Client: I have a 67-residue minibinder and the protein it is meant to hold. What is this target, and what does its surface offer? The target sequence is: MPVKTASDTTSDQHELRALEFFAAWGESFDAMCTPFNVLASEGVWDQRPIPKLTGPRQAMRFLRIAHRVLGLATIDVEILSIASNDDVVHTARIDRLRRADGTLIAAAPVAGVLTFDAGKITHWREYFDATGFLAQTVATSLTHPIRRLGGSLRP
The starting binder is: LSLSRSRFFAMVFSAFISPLERFFDGGKLDDEDDEEADEEAVRALKKVFRDAVDFLEDALRRERERR

Predicted complex (target, then binder):
């Protein structure tokens, strides 16, 4: 059996870690907001043009605002490609953001670069079409059957 | 037609990004959690979002009425 190098073994662990927390995003909003499994205390989450977020507290606060403003409940992540080199994981994916009732907010192709240290992400850069994402979000909100009129009605 | 839609979405993009920059840029979240600041952020973003949805709805209605 071929003997894997230490670099290959470490890269495999980083890829698995990334896949695990993307899967958690599809489970629930609480699982999406588990910052200690994802982001280091000084880790940067950079989703330009969104301002940089540092640490799990800022990331969690941003997600709670997204939940309240857009109704974000889960993100179903479809991995198109994943690769790694040493401590860096590269992903190409489709992130499908959904409301609690399962309806789609927006689907975004995303390229992500995640740098790991000690099992945590220290830098996470996301590349996606922010204008296209907002356009979809507005369009799907116009057609959403329960929240079409700004959410003044309750079930 | 398509130029108008592009300008609309560019305008919506600017309207969304400015509030986010105000609430996150400059380290405002480094203080203790501030429920009032979070409520302001949510209120501002919901207004921008609602205005964008209303604008799109009106544009679609006007397009139908031009037949």
């Amino acid at each position: 059996m071929p003997v894997k190098t230490a670099s290959d073994t470490t890269s495999d662990q980083h890829e698995l870690r990334a896949l695990e927390f993307f899967a958690a995003w599809g489970e629930s909003f609480d699982a999406m907001c588990t910052p200690f499994n994802v982001l280091a205390s000084e880790g940067v989450w950079d989703q330009r043009p969104i301002p940089k977020l540092t640490g799990p507290r800022q990331a969690m606060r941003f997600l709670r605002i997204a939940h309240r403003v857009l109704g974000l409940a889960t993100i179903d992540v479809e991995i198109l490609s994943i690769a790694s080199n040493d401590d860096v994981v590269h992903t190409a994916r489709i992130d499908r953001l959904r409301r609690a009732d399962g309806t789609l907010i927006a689907a975004a192709p995303v390229a992500g670069v995640l740098t790991f240290d000690a099992g945590k992400i220290t830098h996470w850069r996301e590349y996606f079409d922010a204008t296209g994402f907002l356009a979809q979000t507005v369009a799907t909100s116009l057609t959403h059957p329960i929240r079409r009129l700004g959410g003044s009605l309750r079930p | 037609l398509s130029l108008s839609r592009s300008r609309f979405f560019a305008m919506v993009f600017s309207a969304f990004i400015s509030p986010l920059e105000r609430f996150f840029d400059g380290g405002k979240l480094d203080d203790e959690d501030d429920e009032e600041a979070d409520e302001e952020a949510v209120r501002a973003l919901k207004k921008v979002f609602r205005d964008a949805v209303d604008f799109l709805e009106d544009a679609l209605r006007r397009e139908r009425e031009r037949r």

Consultant: The target is a limonene-1,2-epoxide hydrolase domain-containing protein from Actinomycetes. Its site has three parts. One is a greasy helical surface that includes V69, L70, A130, L134, A135, V138 and L142. Beside it lies a loop edge with P49, I50, P51 and L53. The third is a row of positively charged residues, R57, R61, R64 and R68, with I65 among them. The binder meets this site with two helices. Structures and outcomes here are all computed, not measured: each mutation is judged from a modelled complex and how well its interface scores.

Client: Start with D34L, near the beginning of the binder's helix 2. Can that variant out-bind the parent, which for now is the starting design?

Consultant: Yes, it is predicted to bind better, and D34L goes into the parent. In the starting design, the backbone at D34 hydrogen-bonds to the target's R61. L34 gives that up and only lightly touches the target's R57 and R61. Those contacts don't account for the gain, so the cause stays open.

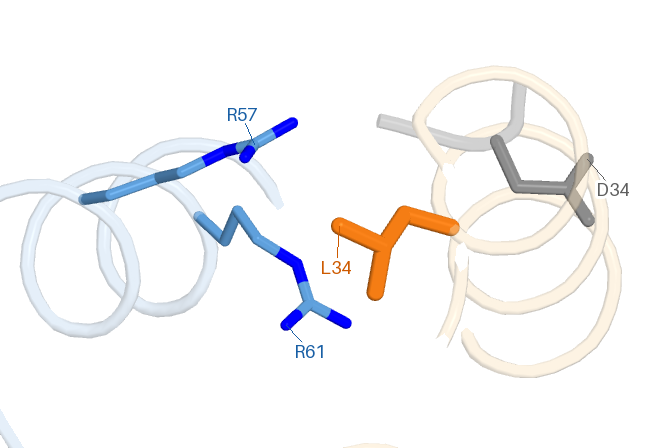
Close-up of D34L, with the old side chain in gray, the new one in orange and the target's R57 and R61 in blue. These views use one predicted model apiece and draw its polar contacts as dashes; the description keeps to bonds found in a majority of the models.

Client: Next is A41Y, in the middle of helix 2. How would you rate it as a modification to the binder's binding?

Consultant: Harmful, most likely, and by a large margin in the predictions, so the parent is unchanged. A41 makes only slight contact with the target's I65, while Y41 rests firmly against it. The binder's F23 also gains the target's R61 and I65, but the binder's I17 loses P49 and its F24 loses I65. A likely reason is size: tyrosine is far bulkier than alanine and may disturb the neighbouring fit.

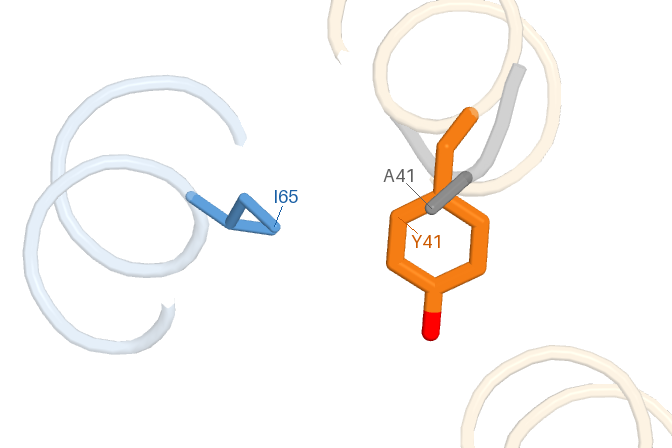
Close-up of A41Y beside the target's I65.

Client: What about F24T, toward the end of helix 1? Would it outcompete the parent for the target?

Consultant: Plausibly not; the two look evenly matched in the predictions, and F24 stays. F24 covers the target's L53, Q58, R61, F62 and I65, whereas T24 keeps only Q58. The binder's E21 also loses P51. Meanwhile the binder's F23 picks up L53, R61 and F62, which may make up for the lost aromatic surface.

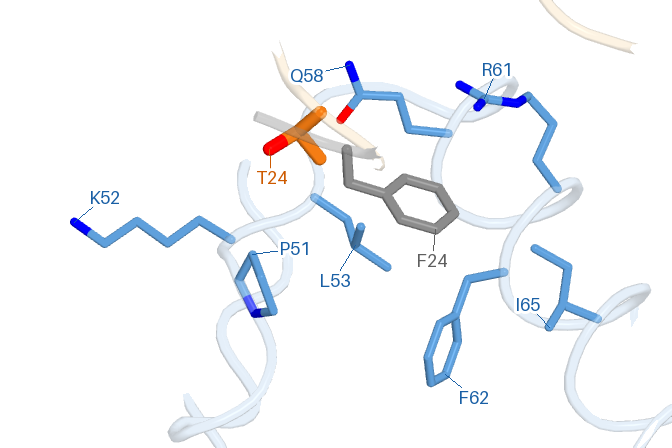
Close-up of F24T among the target's P51, K52, L53, Q58, R61, F62 and I65.

Client: Now L56G, in the second half of helix 2. Will it let the binder engage the target more strongly?

Consultant: No, about as strongly, according to the predictions, so L56 stays. L56 sits against the target's V138, A139 and L142, and G56 just grazes L142. The binder's A52 loses V138, and its V53 loses both V138 and L142. That much lost contact would suggest a weaker binder, so the contacts don't explain the tie.

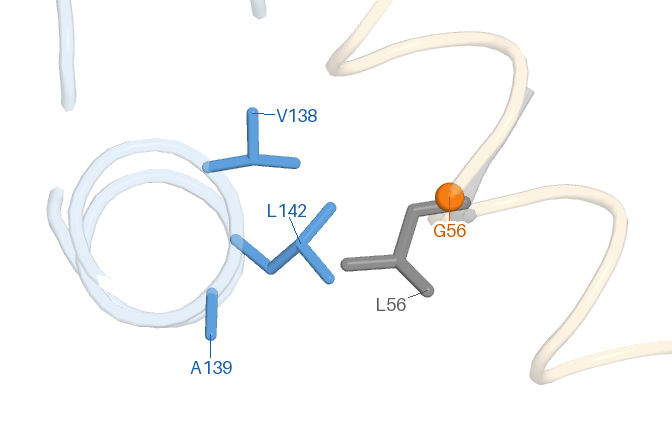
Close-up of L56G by the target's V138, A139 and L142.

Client: Consider D25V+L34D, which changes the end of helix 1 and puts the original aspartate back at position 34. Does the pair compromise binding?

Consultant: Yes, binding is predicted to be compromised, and neither mutation is kept. V25 gains firmer contact with the target's P51, where D25 only brushes P51 and K52. D34 lightly touches the target's R61, and the slight contact L34 had with R57 is gone. The loss is consistent with undoing D34L, but the pair doesn't show what D25V does alone.

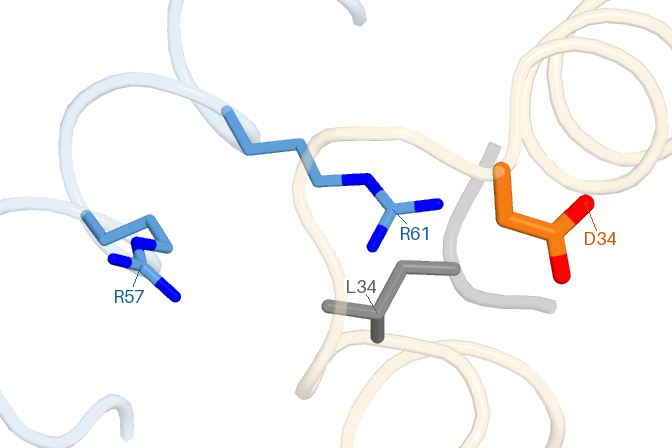
Close-up of L34D near the target's R57 and R61.

Client: Take L60V, late in helix 2. Can it out-bind the parent?

Consultant: No, it ties in the predictions, and L60 remains. L60 has only a light touch on the target's L142, and the slightly smaller V60 has no steady contact at all. Little was at stake here, which probably explains the tie.

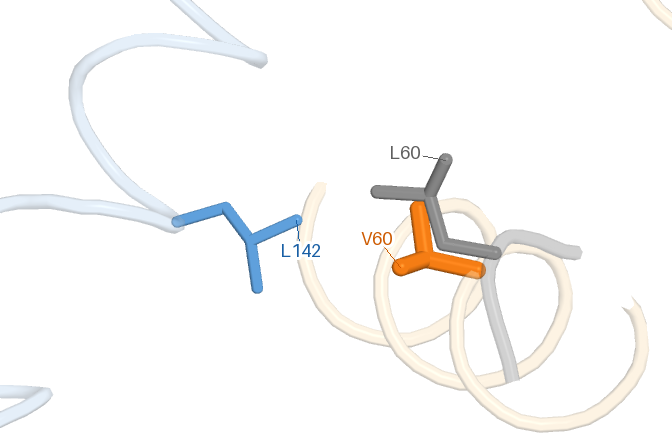
Close-up of L60V near the target's L142.

Client: How do you rate L20M+V42E, one mutation on each helix?

Consultant: Harmful, most likely; the predicted binding is worse and the parent holds. M20 keeps the contacts L20 makes with the target's P51 and F62. V42 rests on the target's I65, R68 and V69, while E42 keeps only R68, now through a salt bridge. The binder's E39 loses its own salt bridge to that same arginine. Swapping greasy contact for a charge pair that E39 already supplied may be a poor trade, though the two mutations aren't separated.

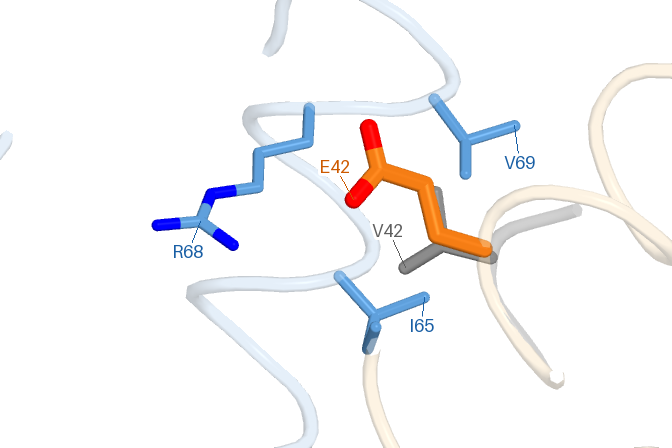
Close-up of V42E with the target's I65, R68 and V69.

Client: And F13Y+A41L, again one on each helix? Would this variant outcompete the parent?

Consultant: No, plausibly it would lose, and the predicted drop is large. Neither mutation is carried forward. In the parent, F13 sits against the target's P49, A130 and L134, and A41 lightly touches I65. The variant has no reliably modelled binding position, so its new contacts can't be read. Tyrosine's added polarity in a greasy spot and leucine's extra bulk at 41 are both possible causes, and nothing here separates them.

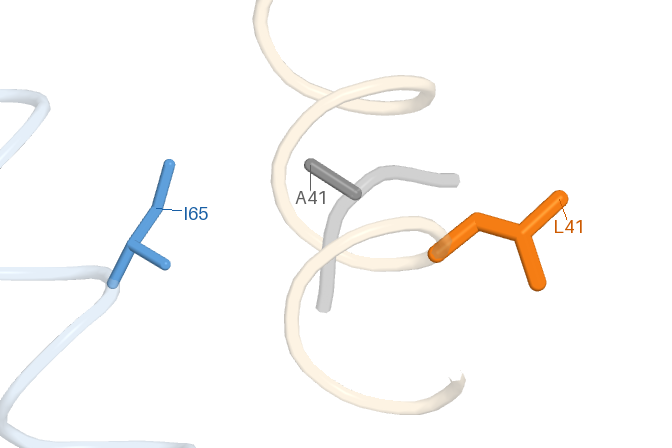
Close-up of A41L near the target's I65, with the variant laid onto the earlier design's pose.

Client: F49S is in the middle of helix 2. Will it let the binder engage the target more strongly?

Consultant: No, less strongly, by prediction, so F49 stays. F49 covers the target's L70, T137, V138 and S141, while S49 has no steady contact. The binder's V53 and D54 both reach the target's R147, D54 through a salt bridge, yet the design still ranks lower. Serine is probably too small and polar to replace the lost greasy contact.

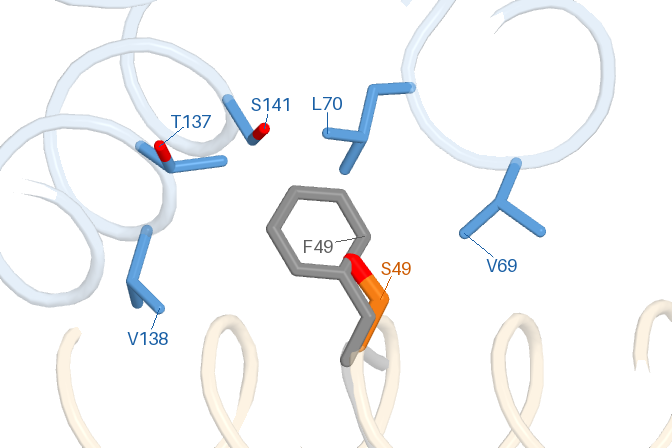
Close-up of F49S by the target's V69, L70, T137, V138 and S141.

Client: Now F13L+F49L, which swaps a phenylalanine for a leucine on each helix. Does that compromise binding?

Consultant: It doesn't; the predictions say it strengthens it, and both leucines join D34L in the parent. L13 keeps all of F13's contacts with the target's P49, A130 and L134. L49 keeps only V138 out of F49's set. Elsewhere, the binder's V12 gains L134 and its I17 gains I50. The smaller leucines may let these neighbours fit better, but the credit can't be divided between the two.

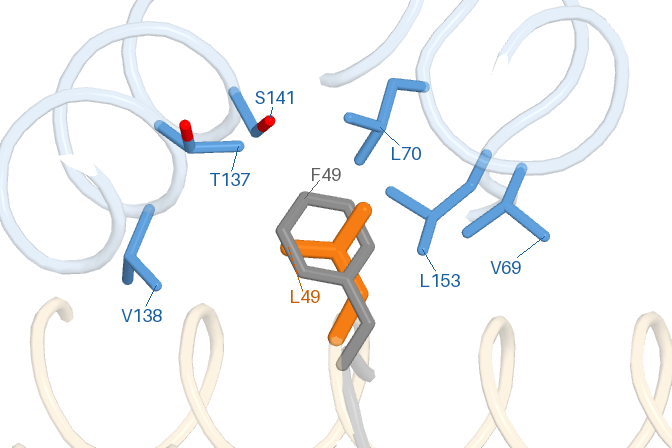
Close-up of F49L with the target's V69, L70, T137, V138, S141 and L153.

Client: Back to position 56, this time with L56V. Can it out-bind the new parent?

Consultant: No, it is predicted to tie, and L56 stays. V56 keeps the target's V138 but loses A139 and L142, and the binder's L49 and A52 both lose V138. As with L56G, contact is lost without a matching drop in rank, and the contacts don't say why.

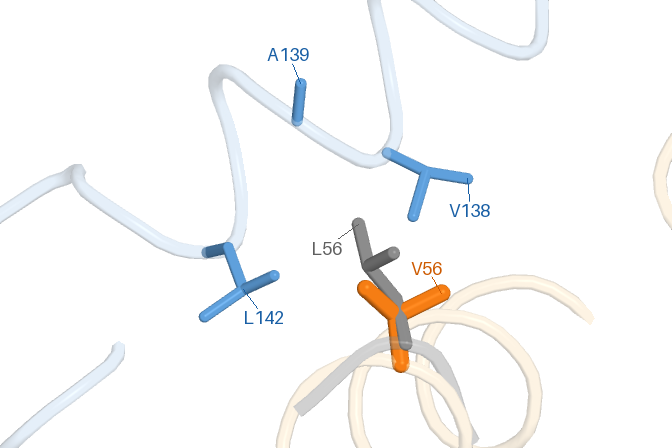
Close-up of L56V by the target's V138, A139 and L142.

Client: How would you rate D54A, also on helix 2?

Consultant: Neutral, most likely, and D54 is kept. Neither D54 nor A54 has a steady contact with the target in the modelled complexes, so a tie is unsurprising.

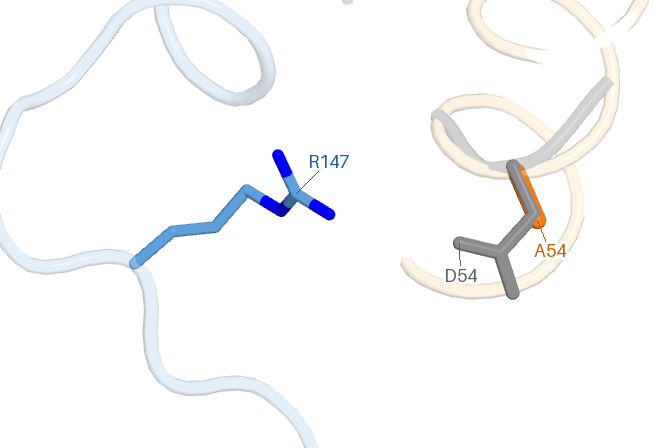
Close-up of D54A with the target's R147.

Client: D38E lengthens an acidic side chain on helix 2. Would it outcompete the parent?

Consultant: Yes, plausibly it would; the predictions rank it better, and D38E joins the parent. D38 has a salt bridge with the target's R61 and also touches I65. E38 keeps both and adds salt bridges with R64 and R68. The charge is the same, so the longer side chain is the likely reason it reaches more of the arginines.

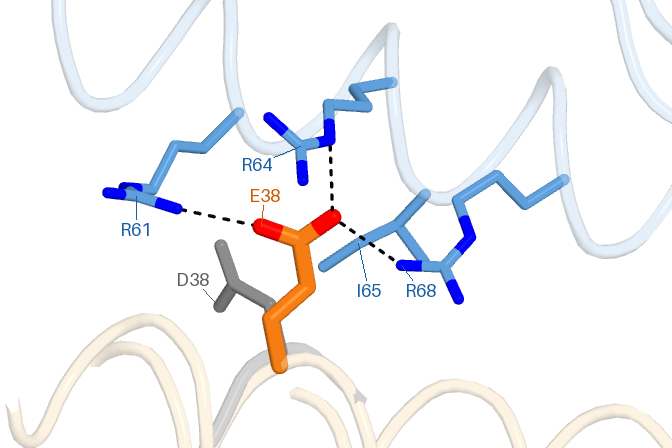
Close-up of D38E among the target's R61, R64, I65 and R68.

Client: Will E57A, further along helix 2, let the binder engage the target more strongly?

Consultant: No, about as strongly, in the predictions, and E57 stays. Both E57 and A57 rest against the target's L142. That neighbour is greasy, so the glutamate's charge probably adds little.

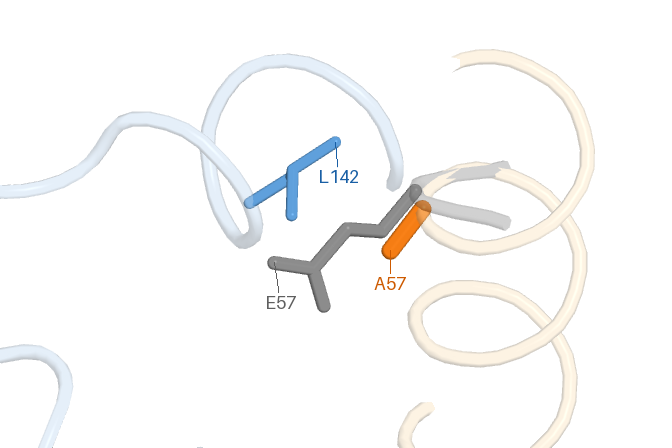
Close-up of E57A by the target's L142.

Client: Consider L13F+L49E, which restores the original phenylalanine at 13 and puts a charge at 49. Is binding compromised?

Consultant: Yes, and the predicted loss is large, so both leucines stay. F13 holds only the target's P49, without the A130 and L134 contacts that L13 has. E49 trades V138 for a hydrogen bond to S141, and the binder's I17 loses I50. A charged side chain on a greasy surface is a likely contributor, but the pair doesn't isolate it.

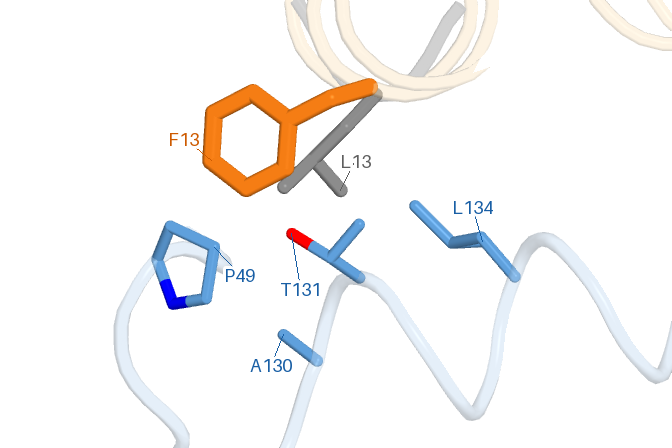
Close-up of L13F with the target's P49, A130, T131 and L134.

Client: I17V trims a side chain on helix 1. Can it out-bind the parent?

Consultant: No, it ties by prediction, and I17 stays. V17 keeps the target's P49 and loses I50. Valine is only slightly smaller and just as greasy, which probably makes the swap easy to absorb.

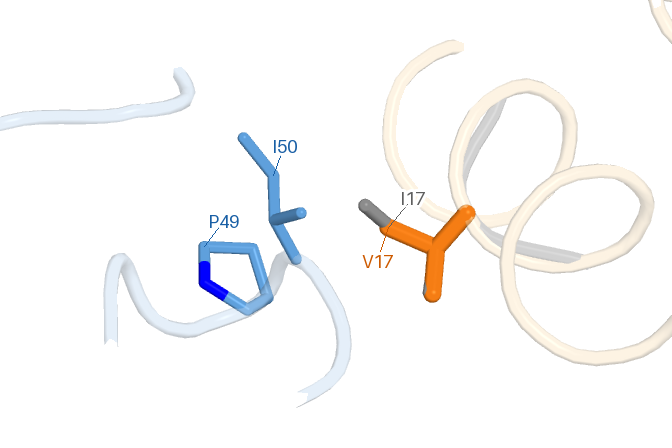
Close-up of I17V by the target's P49 and I50.

Client: And D31E, at the start of helix 2? How do you rate it?

Consultant: Neutral, most likely, so D31 stays. D31 just touches the target's R57, while E31 forms a salt bridge with R61. That brings no predicted gain, perhaps because the binder's E38 already engages R61.

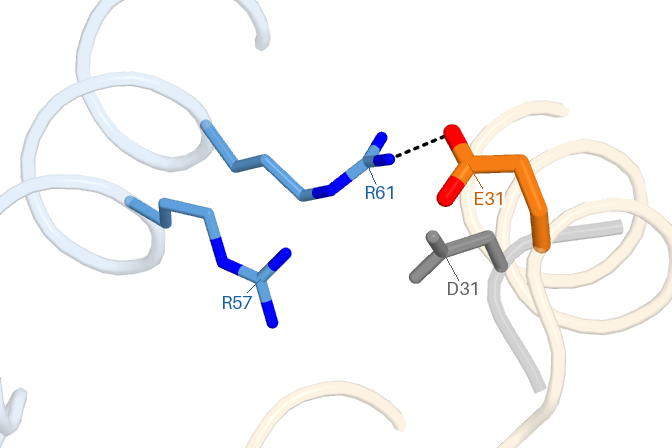
Close-up of D31E near the target's R57 and R61.

Client: Which design comes out best, then?

Consultant: The parent carrying D34L, F13L, F49L and D38E, which is predicted to bind far better than the starting design. Its sequence is: LSLSRSRFFAMVLSAFISPLERFFDGGKLDDEDLEEAEEEAVRALKKVLRDAVDFLEDALRRERERR

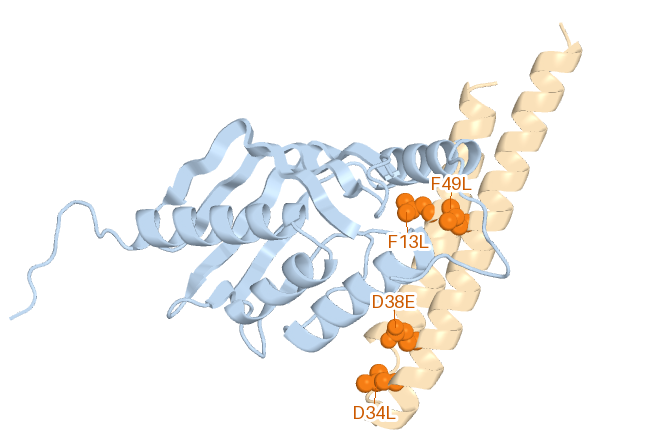
The whole final complex, with the target in pale blue, the binder in pale orange and the side chains that differ from the start as orange spheres.

Client: What does this target want from a binder?

Consultant: The predictions favor greasy side chains facing the greasy helices and acids facing the arginines. On helix 1, L13 meets the target's P49, A130 and L134, with F9, F16 and I17 alongside. On helix 2, L49, V53 and L56 gather around the target's V138 and L142.

Position 49 should stay nonpolar: serine alone ranks worse, and glutamate ranks far worse in a pair. Leucine at both 13 and 49 is favored, but only as a pair. Position 42 probably wants a greasy residue too, though V42E was tried only alongside L20M.

For the arginines, glutamate at 38 is the clearest gain, since it reaches R61, R64 and R68 together. E35 and E39 also form salt bridges there, but neither was varied. More acid isn't always better: D31E adds a salt bridge for no gain, and leucine beats aspartate at 34.

Avoid bulk at 41, where tyrosine alone is far worse and leucine fails in a pair. Positions 17, 24, 31, 54, 56, 57 and 60 tolerate the changes tried, so they leave some freedom for other needs. And don't simply count contacts: A41Y gains several and ranks far worse, while L56G loses several and ties.